The surface this nanobody covers is mainly a helix near the C-terminus of the target and the loop that trails from it, which carries an exposed backbone, an aspartate and a prominent tryptophan. The target is a HigA-family addiction module antidote protein from Pseudomonadota, or possibly one domain of it. All structures and binding effects here are computed, so treat them as plausible estimates rather than measurements.

Target sequence: MVKTHGNEFRPDYAVAPGEVLGEELEVRGMTQQELAKRTGLSPNYIVSVVQAKSSITPETALKFERTLGMPADYWLNLESEYQQALPWDYE

Starting nanobody: QVQLQESGGGLVEAGGSLRLSCLGSGLELIGWKFGWFRQAPGKEREFVASIITSLGTTNYADSVKGRFTISRDNAKNTVYLQMSSLKPEDTAVYYCAGVNPPLRRVWGQGTQVTVSS

Structure prediction before any mutation:
């Protein structure tokens, strides 16, 4: 189920992993730039993941696990569900 | 400019094999979900197969399971559909499609596959 796409209704959409990441950072009081520094990922890439413009790869998921303590397969399952739910057409 | 171009279609006898290619330009495959669809004359376009490139996860329509295999080659920016044990009912225009978060979508122009008895 998708919670935040700023759209009318989109049943069967999964939550974008970037929304989960953004909420987690807010709870921890960690900025996206601090996450980038601790993971070694570029700040632009972190921004793009939070905005759901880039996917989480296995390498990224491992870095999130090491930095945030949330298992890599948690991130990868969120990504899989989100991408499987993406519609093939513009609606 | 993001584009997809299919190739590899043609005429093949029933029971034969054919490999379709979908070349992407203006994109990197990683981060995309790609799919193959087909449309026979007078019918609606139907899903055939998909692959999530970052994860390798594949999905297939029941009508093609065990006969078709979707794959990708990141170095060549190409997605493939290997078709085997082809049947006349597989005759259709085959389309490659891609979707990338958040909402970019691209469709190819299609390649004709004709399976004769």
């Amino acid at each position: 189920m998708v919670k935040t796409h700023g759209n009318e209704f989109r049943p069967d959409y999964a939550v974008a992993p970037g929304e989960v990441l953004g909420e987690e950072l807010e709870v921890r009081g960690m900025t996206q730039q601090e996450l980038a520094k601790r993971t070694g990922l570029s700040p632009n890439y972190i921004v793009s993941v939070v905005q759901a413009k880039s996917s989480i790869t296995p390498e990224t998921a491992l870095k999130f696990e090491r930095t945030l303590g949330m298992p890599a397969d948690y991130w990868l399952n969120l990504e899989s569900e989100y991408q499987q739910a993406l519609p093939w057409d513009y609606e | 400019q993001v584009q997809l171009q299919e190739s590899g279609g043609g005429l093949v006898e029933a029971g034969g094999s054919l490999r379709l290619s979908c070349l992407g330009s203006g994109l990197e495959l990683i981060g995309w979900k790609f799919g193959w669809f087909r449309q026979a004359p007078g019918k609606e376009r139907e899903f055939v197969a998909s692959i999530i490139t970052s994860l390798g996860t594949t999905n297939y329509a029941d009508s093609v399971k065990g006969r078709f295999t979707i794959s990708r080659d990141n170095a060549k920016n190409t997605v493939y559909l290997q078709m085997s044990s082809l049947k006349p009912e597989d005759t259709a225009v085959y389309y490659c499609a891609g979707v990338n978060p958040p909402l970019r979508r691209v469709w190819g122009q299609g390649t004709q596959v004709t399976v004769s008895s």

Numbering runs sequentially along each chain and follows no antibody scheme. At the start, binder K33, F37, S50, A97, V99 and R105 surround target W88. Binder K33 also hydrogen-bonds to the backbone of target Q83, Q84 and L86, while binder R105 and W107 hold the tail. In CDR2, I52 and L55 lie along the target helix. Mutations are always in the binder, and each candidate is compared with the parent, meaning the best design so far.

I52Q+A97M ranks worse than the starting design. In the parent, I52 rests against target Q83 and Q84, and A97 sits beside target W88. Glutamine makes the first contact more polar and methionine may crowd the tryptophan, but the candidate has no reliable pose in which to check either idea.

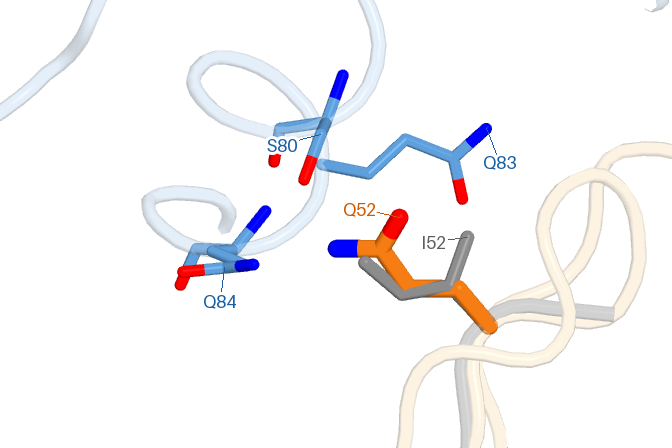
I52Q overlaid on the parent's pose near target S80, Q83 and Q84, with the old side chain gray, the new one orange and target residues blue. Here and below, any dashes link polar atoms that lie close in one sampled model; the text goes by what most predictions agree on, which may be fewer bonds.

I52T+L55P also ranks lower. Both mutations affect the CDR2 contact with the helix, where L55 normally leans on target E79 and S80. The binding mode becomes uncertain, perhaps because threonine offers less nonpolar surface or because proline restricts the loop.

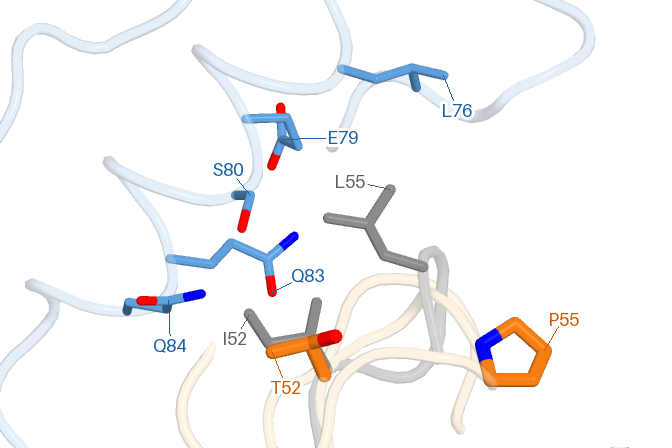
I52T+L55P superimposed on the parent's pose, with target L76, E79, S80, Q83 and Q84.

K33L+G35V+R105L is predicted to be damaging, and no convincing complex emerges. Leucine side chains cannot replace the hydrogen bonds from K33 to the end of the target helix, or from R105 to the backbone of target P87. Valine also adds bulk where G35 only grazes target W88.

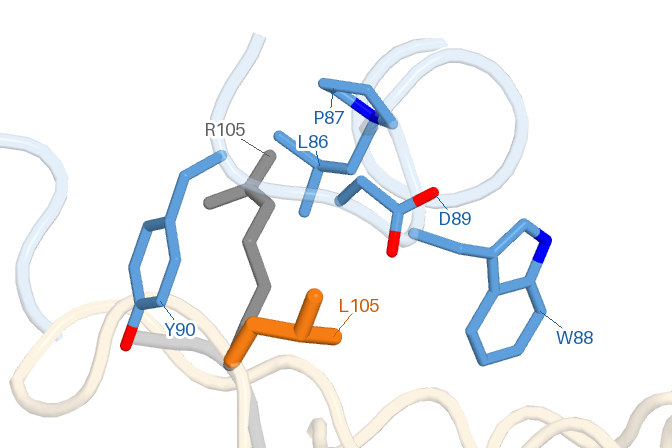
R105L placed on the parent's pose beside target L86 through Y90.

With K33D+R105W, the design ranks worse. Backbone carbonyls at the C-terminal end of a helix generally suit a positive donor such as lysine, whereas aspartate is short and negative. Tryptophan removes a second positive charge, next to target D89. Either could matter, though the new contacts cannot be read reliably.

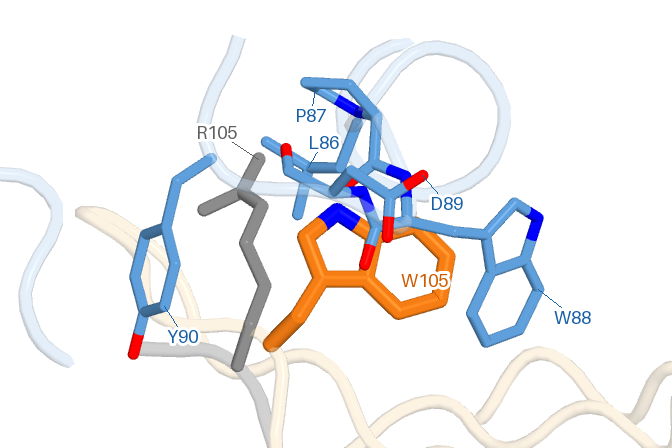
R105W overlaid on the parent's pose along target L86 through Y90.

K33P+R105S ranks below the parent and has no settled placement. Proline cannot donate the hydrogen bonds of K33, and serine is probably too short to follow the target tail from P87 to Y90 as arginine does.

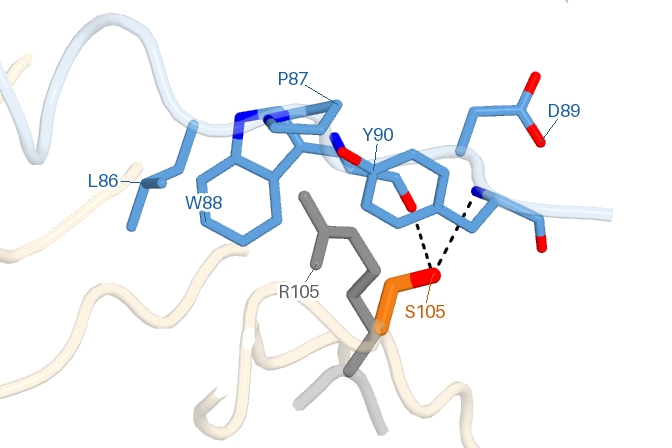
R105S beside target L86, P87, W88, D89 and Y90.

The prediction for I52Q+A97R is that it is damaging. Along with the loss of isoleucine against target Q83 and Q84, a long charged side chain replaces the small alanine bordering target W88. Crowding is a reasonable guess, but the modelled complex is too uncertain to show it.

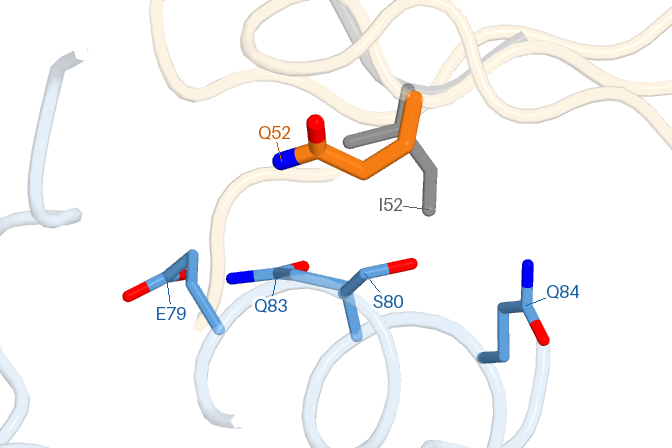
I52Q near target E79, S80, Q83 and Q84.

G35N+P102I ranks lower, with no dependable pose. In the parent, G35 lies at the edge of target W88 and P102 only brushes target A52 and K53, so direct contacts explain little. Glycine and proline both influence backbone shape, which may be what suffers.

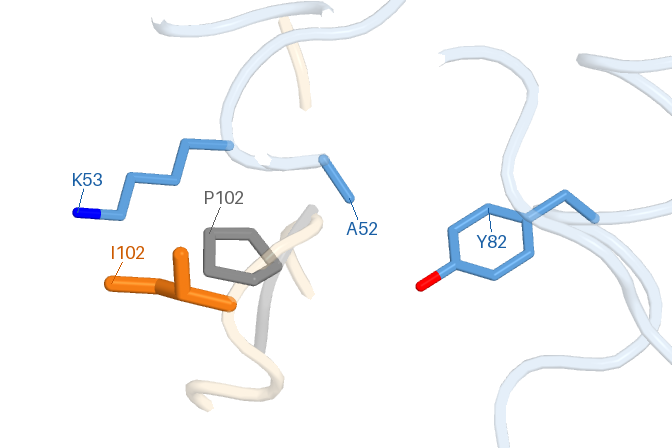
P102I with target A52, K53 and Y82.

P101S+L103I+R104K is predicted to be tolerated, ranking about level with the parent. Serine keeps only a trace of the contact P101 makes with target Y82 and L86, while binder P102 settles against L86 and may compensate. Binder positions 103 and 104 lose only glancing contacts with target Y90. These mutations are not carried forward.

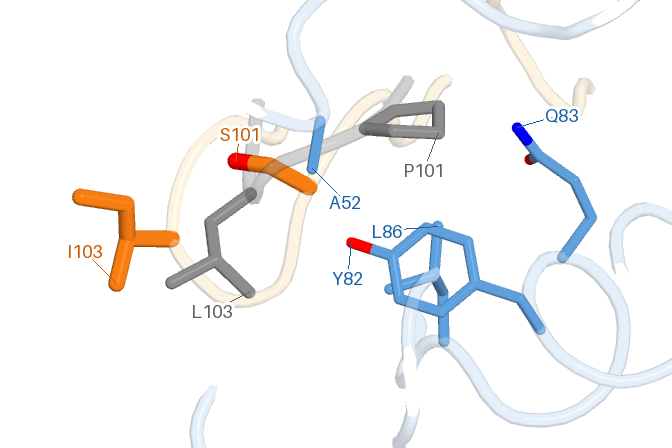
P101S+L103I with target A52, Y82, Q83 and L86.

K33Y+R105P ranks worse. Tyrosine is a poor geometric substitute for a lysine tip that bonds to several target backbone groups at once, and proline cannot donate the hydrogen bond to target P87. That reasoning rests on the parent, since this candidate cannot be placed with confidence.

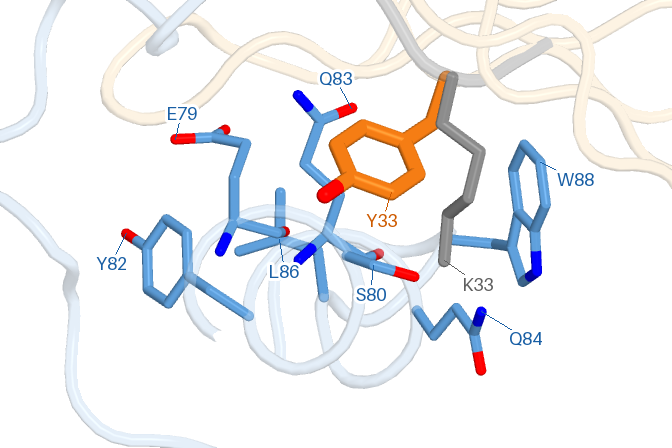
K33Y superimposed on the parent's pose, with target residues including Q83, Q84, L86 and W88.

W32L+R105W comes out lower in the ranking, again without a clear binding mode. W32 has little contact with the target, just skimming Q83, whereas R105 runs along the tail. Losing the arginine is the more obvious suspect, but W32 could help support CDR1.

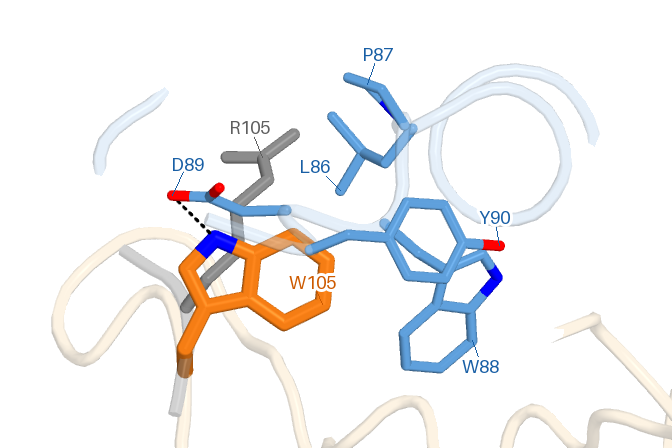
R105W next to the target tail from L86 to Y90.

I52S+R105L is predicted to be damaging. Serine removes most of the side chain that meets target Q83 and Q84, and leucine has no donor for the backbone of target P87. The pose is unreliable, but the helix and tail contacts may be weakened together.

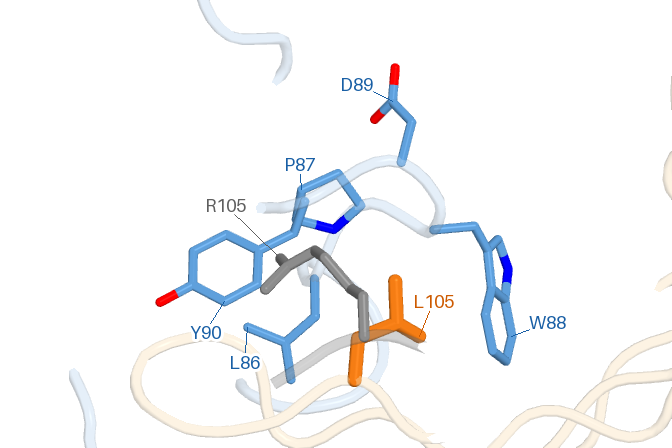
R105L alongside target L86 through Y90.

I52N+L103H ranks worse and leaves the docking uncertain. Since L103 hardly reaches target Y90, suspicion falls on putting a polar asparagine where I52 meets the target helix. The paired mutations do not establish that, and the starting design remains the parent.

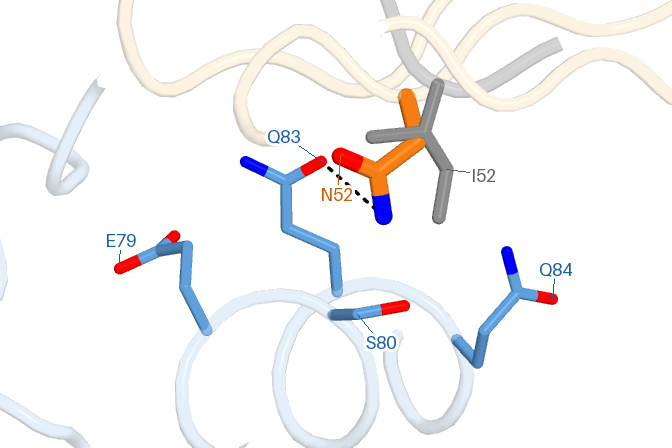
I52N beside target E79, S80, Q83 and Q84.

K33M+V99K+P101R ranks far better and becomes the new parent. M33 gives up the lysine's hydrogen bonds but lies against target Q83, Q84 and W88. K99 takes over the bonds to the backbone of target Q83, Q84 and L86, while keeping the contacts valine makes with L86 and W88. In effect, the lysine that caps the helix moves from CDR1 to CDR3.

Meanwhile, R101 reaches well beyond the proline's contacts with target Y82 and L86. It lies along target A52 through S55 and Y82, hydrogen-bonds to the backbone of target S54, and forms a salt bridge with target E79. No single mutation can take the credit, but the earlier K33 replacements all lack a substitute lysine and also remove R105, which may explain the contrast.

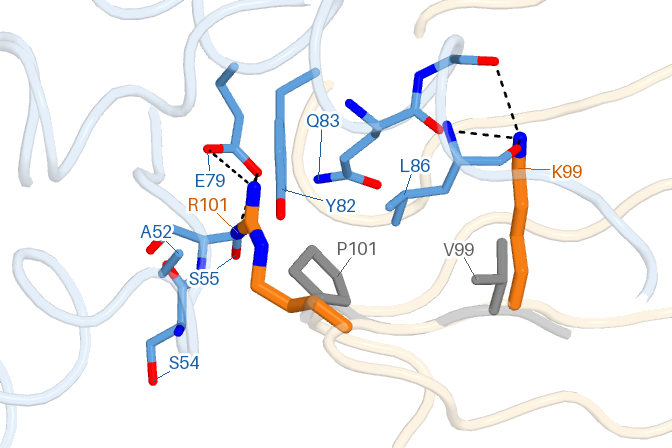
P101R+V99K with target A52, S54, S55, E79, Y82, Q83, Q84 and L86.

Against this parent, G31E+K99N+R105F ranks far worse and yields no trustworthy pose. Asparagine is neutral and probably too short to cap the helix, and M33 cannot fill in. Phenylalanine cannot donate a hydrogen bond to target P87, and glutamate adds bulk and charge where G31 passes near target S55 and Q83.

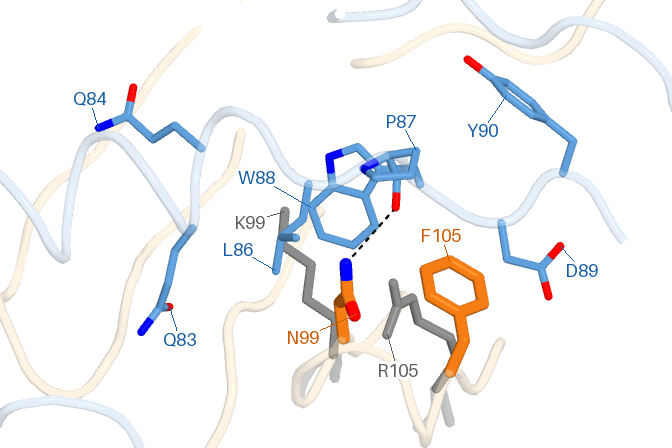
K99N+R105F with target Q83, Q84 and L86 through Y90.

S54I+R105K is predicted to be advantageous, and both mutations are kept. Binder S54 makes only marginal contacts, whereas isoleucine fits against target P58, L76, E79 and S80, a partly hydrophobic patch that plausibly suits it. K105 covers less of the tail than arginine, but preserves the bond to the backbone of target P87 and adds a salt bridge with D89. Elsewhere, the backbone of binder G31 gains a hydrogen bond to target Q83 and binder P102 meets target Y82, although binder S50 leaves target W88.

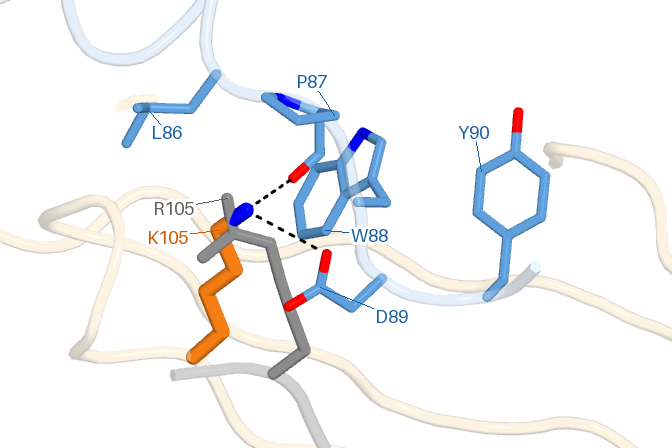
R105K with target L86, P87, W88, D89 and Y90.

W32N+P102T ranks far lower. Binder position 32 stays peripheral to target Q83, but threonine loses the contacts that the proline ring makes with target Y82 and L86. Binder K105 also loses its bond to target P87, and binder M33 no longer rests on target Q83. The spread of these changes suggests that one or both original residues help position the loops.

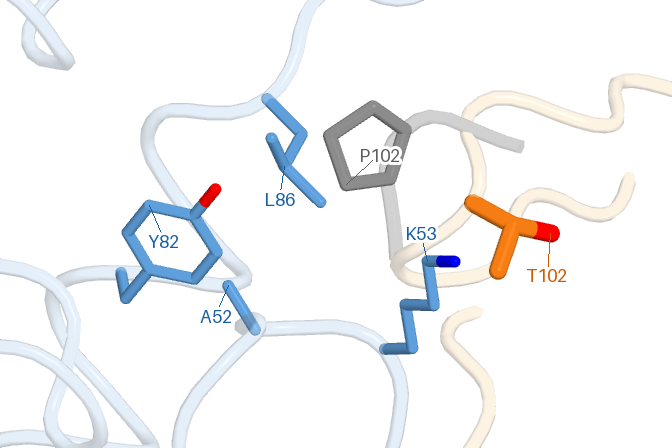
P102T near target A52, K53, Y82 and L86.

I52H+I54Y is predicted to be strongly damaging. H52 keeps contact with target S80 but loses Q84, and Y54 keeps target P58 and L76 but loses E79 and S80. Binder P102 also slips off target Y82. The rings appear to fit this helix face less well than branched aliphatic side chains do.

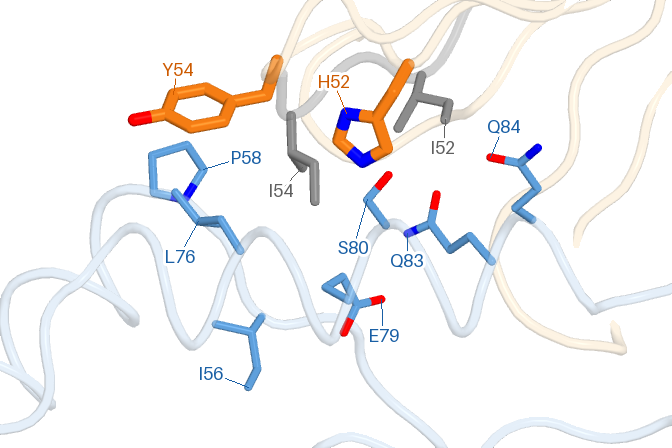
I52H+I54Y with target residues including P58, L76, E79, S80 and Q84.

I54V+L103R ranks higher and is carried forward. The smaller valine retains target P58 and E79 while giving up L76 and S80, and binder L55 picks up S80. R103 just reaches target Y90, where leucine has no consistent contact. Binder K105 trades its salt bridge with target D89 for a hydrogen bond to that residue's backbone, and the backbone of binder M33 gains a bond to target Q83. A subtle reseating may explain the gain, but the contacts point to no single cause.

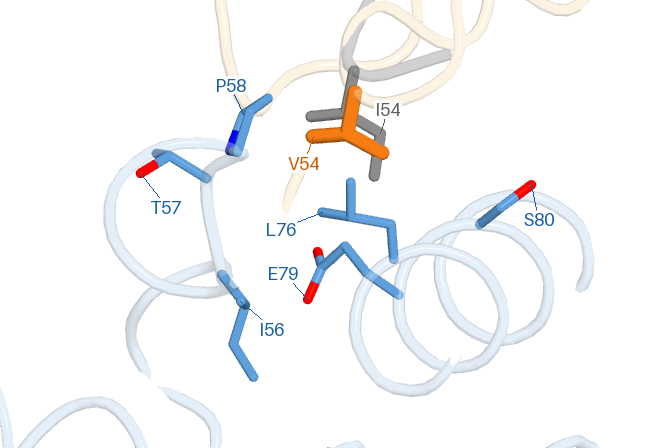
I54V among target I56, T57, P58, L76, E79 and S80.

With N100S+K105P, the design ranks far worse. Proline still lies against target W88, D89 and Y90, but the hydrogen bonds K105 makes to P87, D89 and Y90 are gone, which suggests that packing alone serves the tail poorly. S100 sheds faint contacts with target E79, Y82 and Q83, and binder I30 and V54 both come away from target P58.

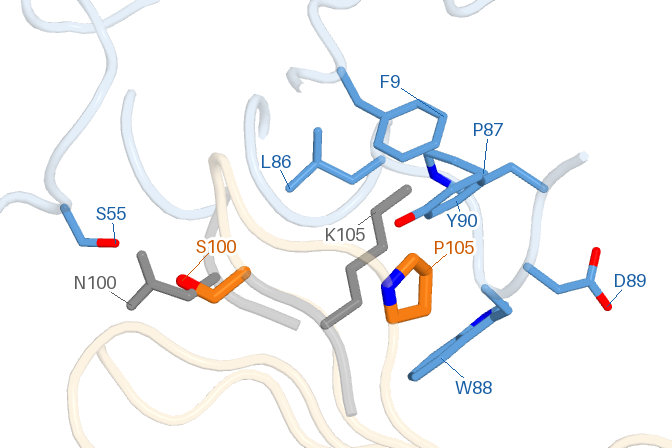
N100S+K105P with target F9, S55 and L86 through Y90.

The best design overall is K33M+S54V+V99K+P101R+L103R+R105K. It ranks far better than the start and has a confidently predicted interface.

Final sequence: QVQLQESGGGLVEAGGSLRLSCLGSGLELIGWMFGWFRQAPGKEREFVASIITVLGTTNYADSVKGRFTISRDNAKNTVYLQMSSLKPEDTAVYYCAGKNRPRRKVWGQGTQVTVSS

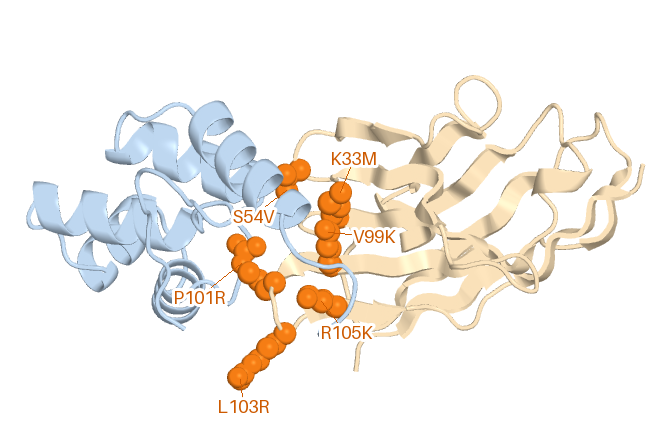
The whole final complex, with the target pale blue, the binder pale orange and side chains that differ from the start as orange spheres.

The predictions favor a binder that encloses target W88 and hydrogen-bonds to the backbone on either side of it. Binder M33, F37, a small A97, K99 and W107 form the enclosure. K99 caps the helix, while a long positive donor at binder position 105, here lysine, holds the tail together with W107. Binder R101 links target E79 to the loop at A52 through S55, and binder P102 covers target Y82 and L86. Along the helix and toward target P58, the preference is for aliphatic side chains such as binder I52, V54 and L55.

The lower-ranking candidates argue against polar residues at binder position 52, rings at 52 and 54, bulk at 97, replacing P102, an uncharged residue at 105, and removing the capping lysine without supplying another. Because every candidate combines mutations, these are patterns in the predictions, and none is isolated to one position.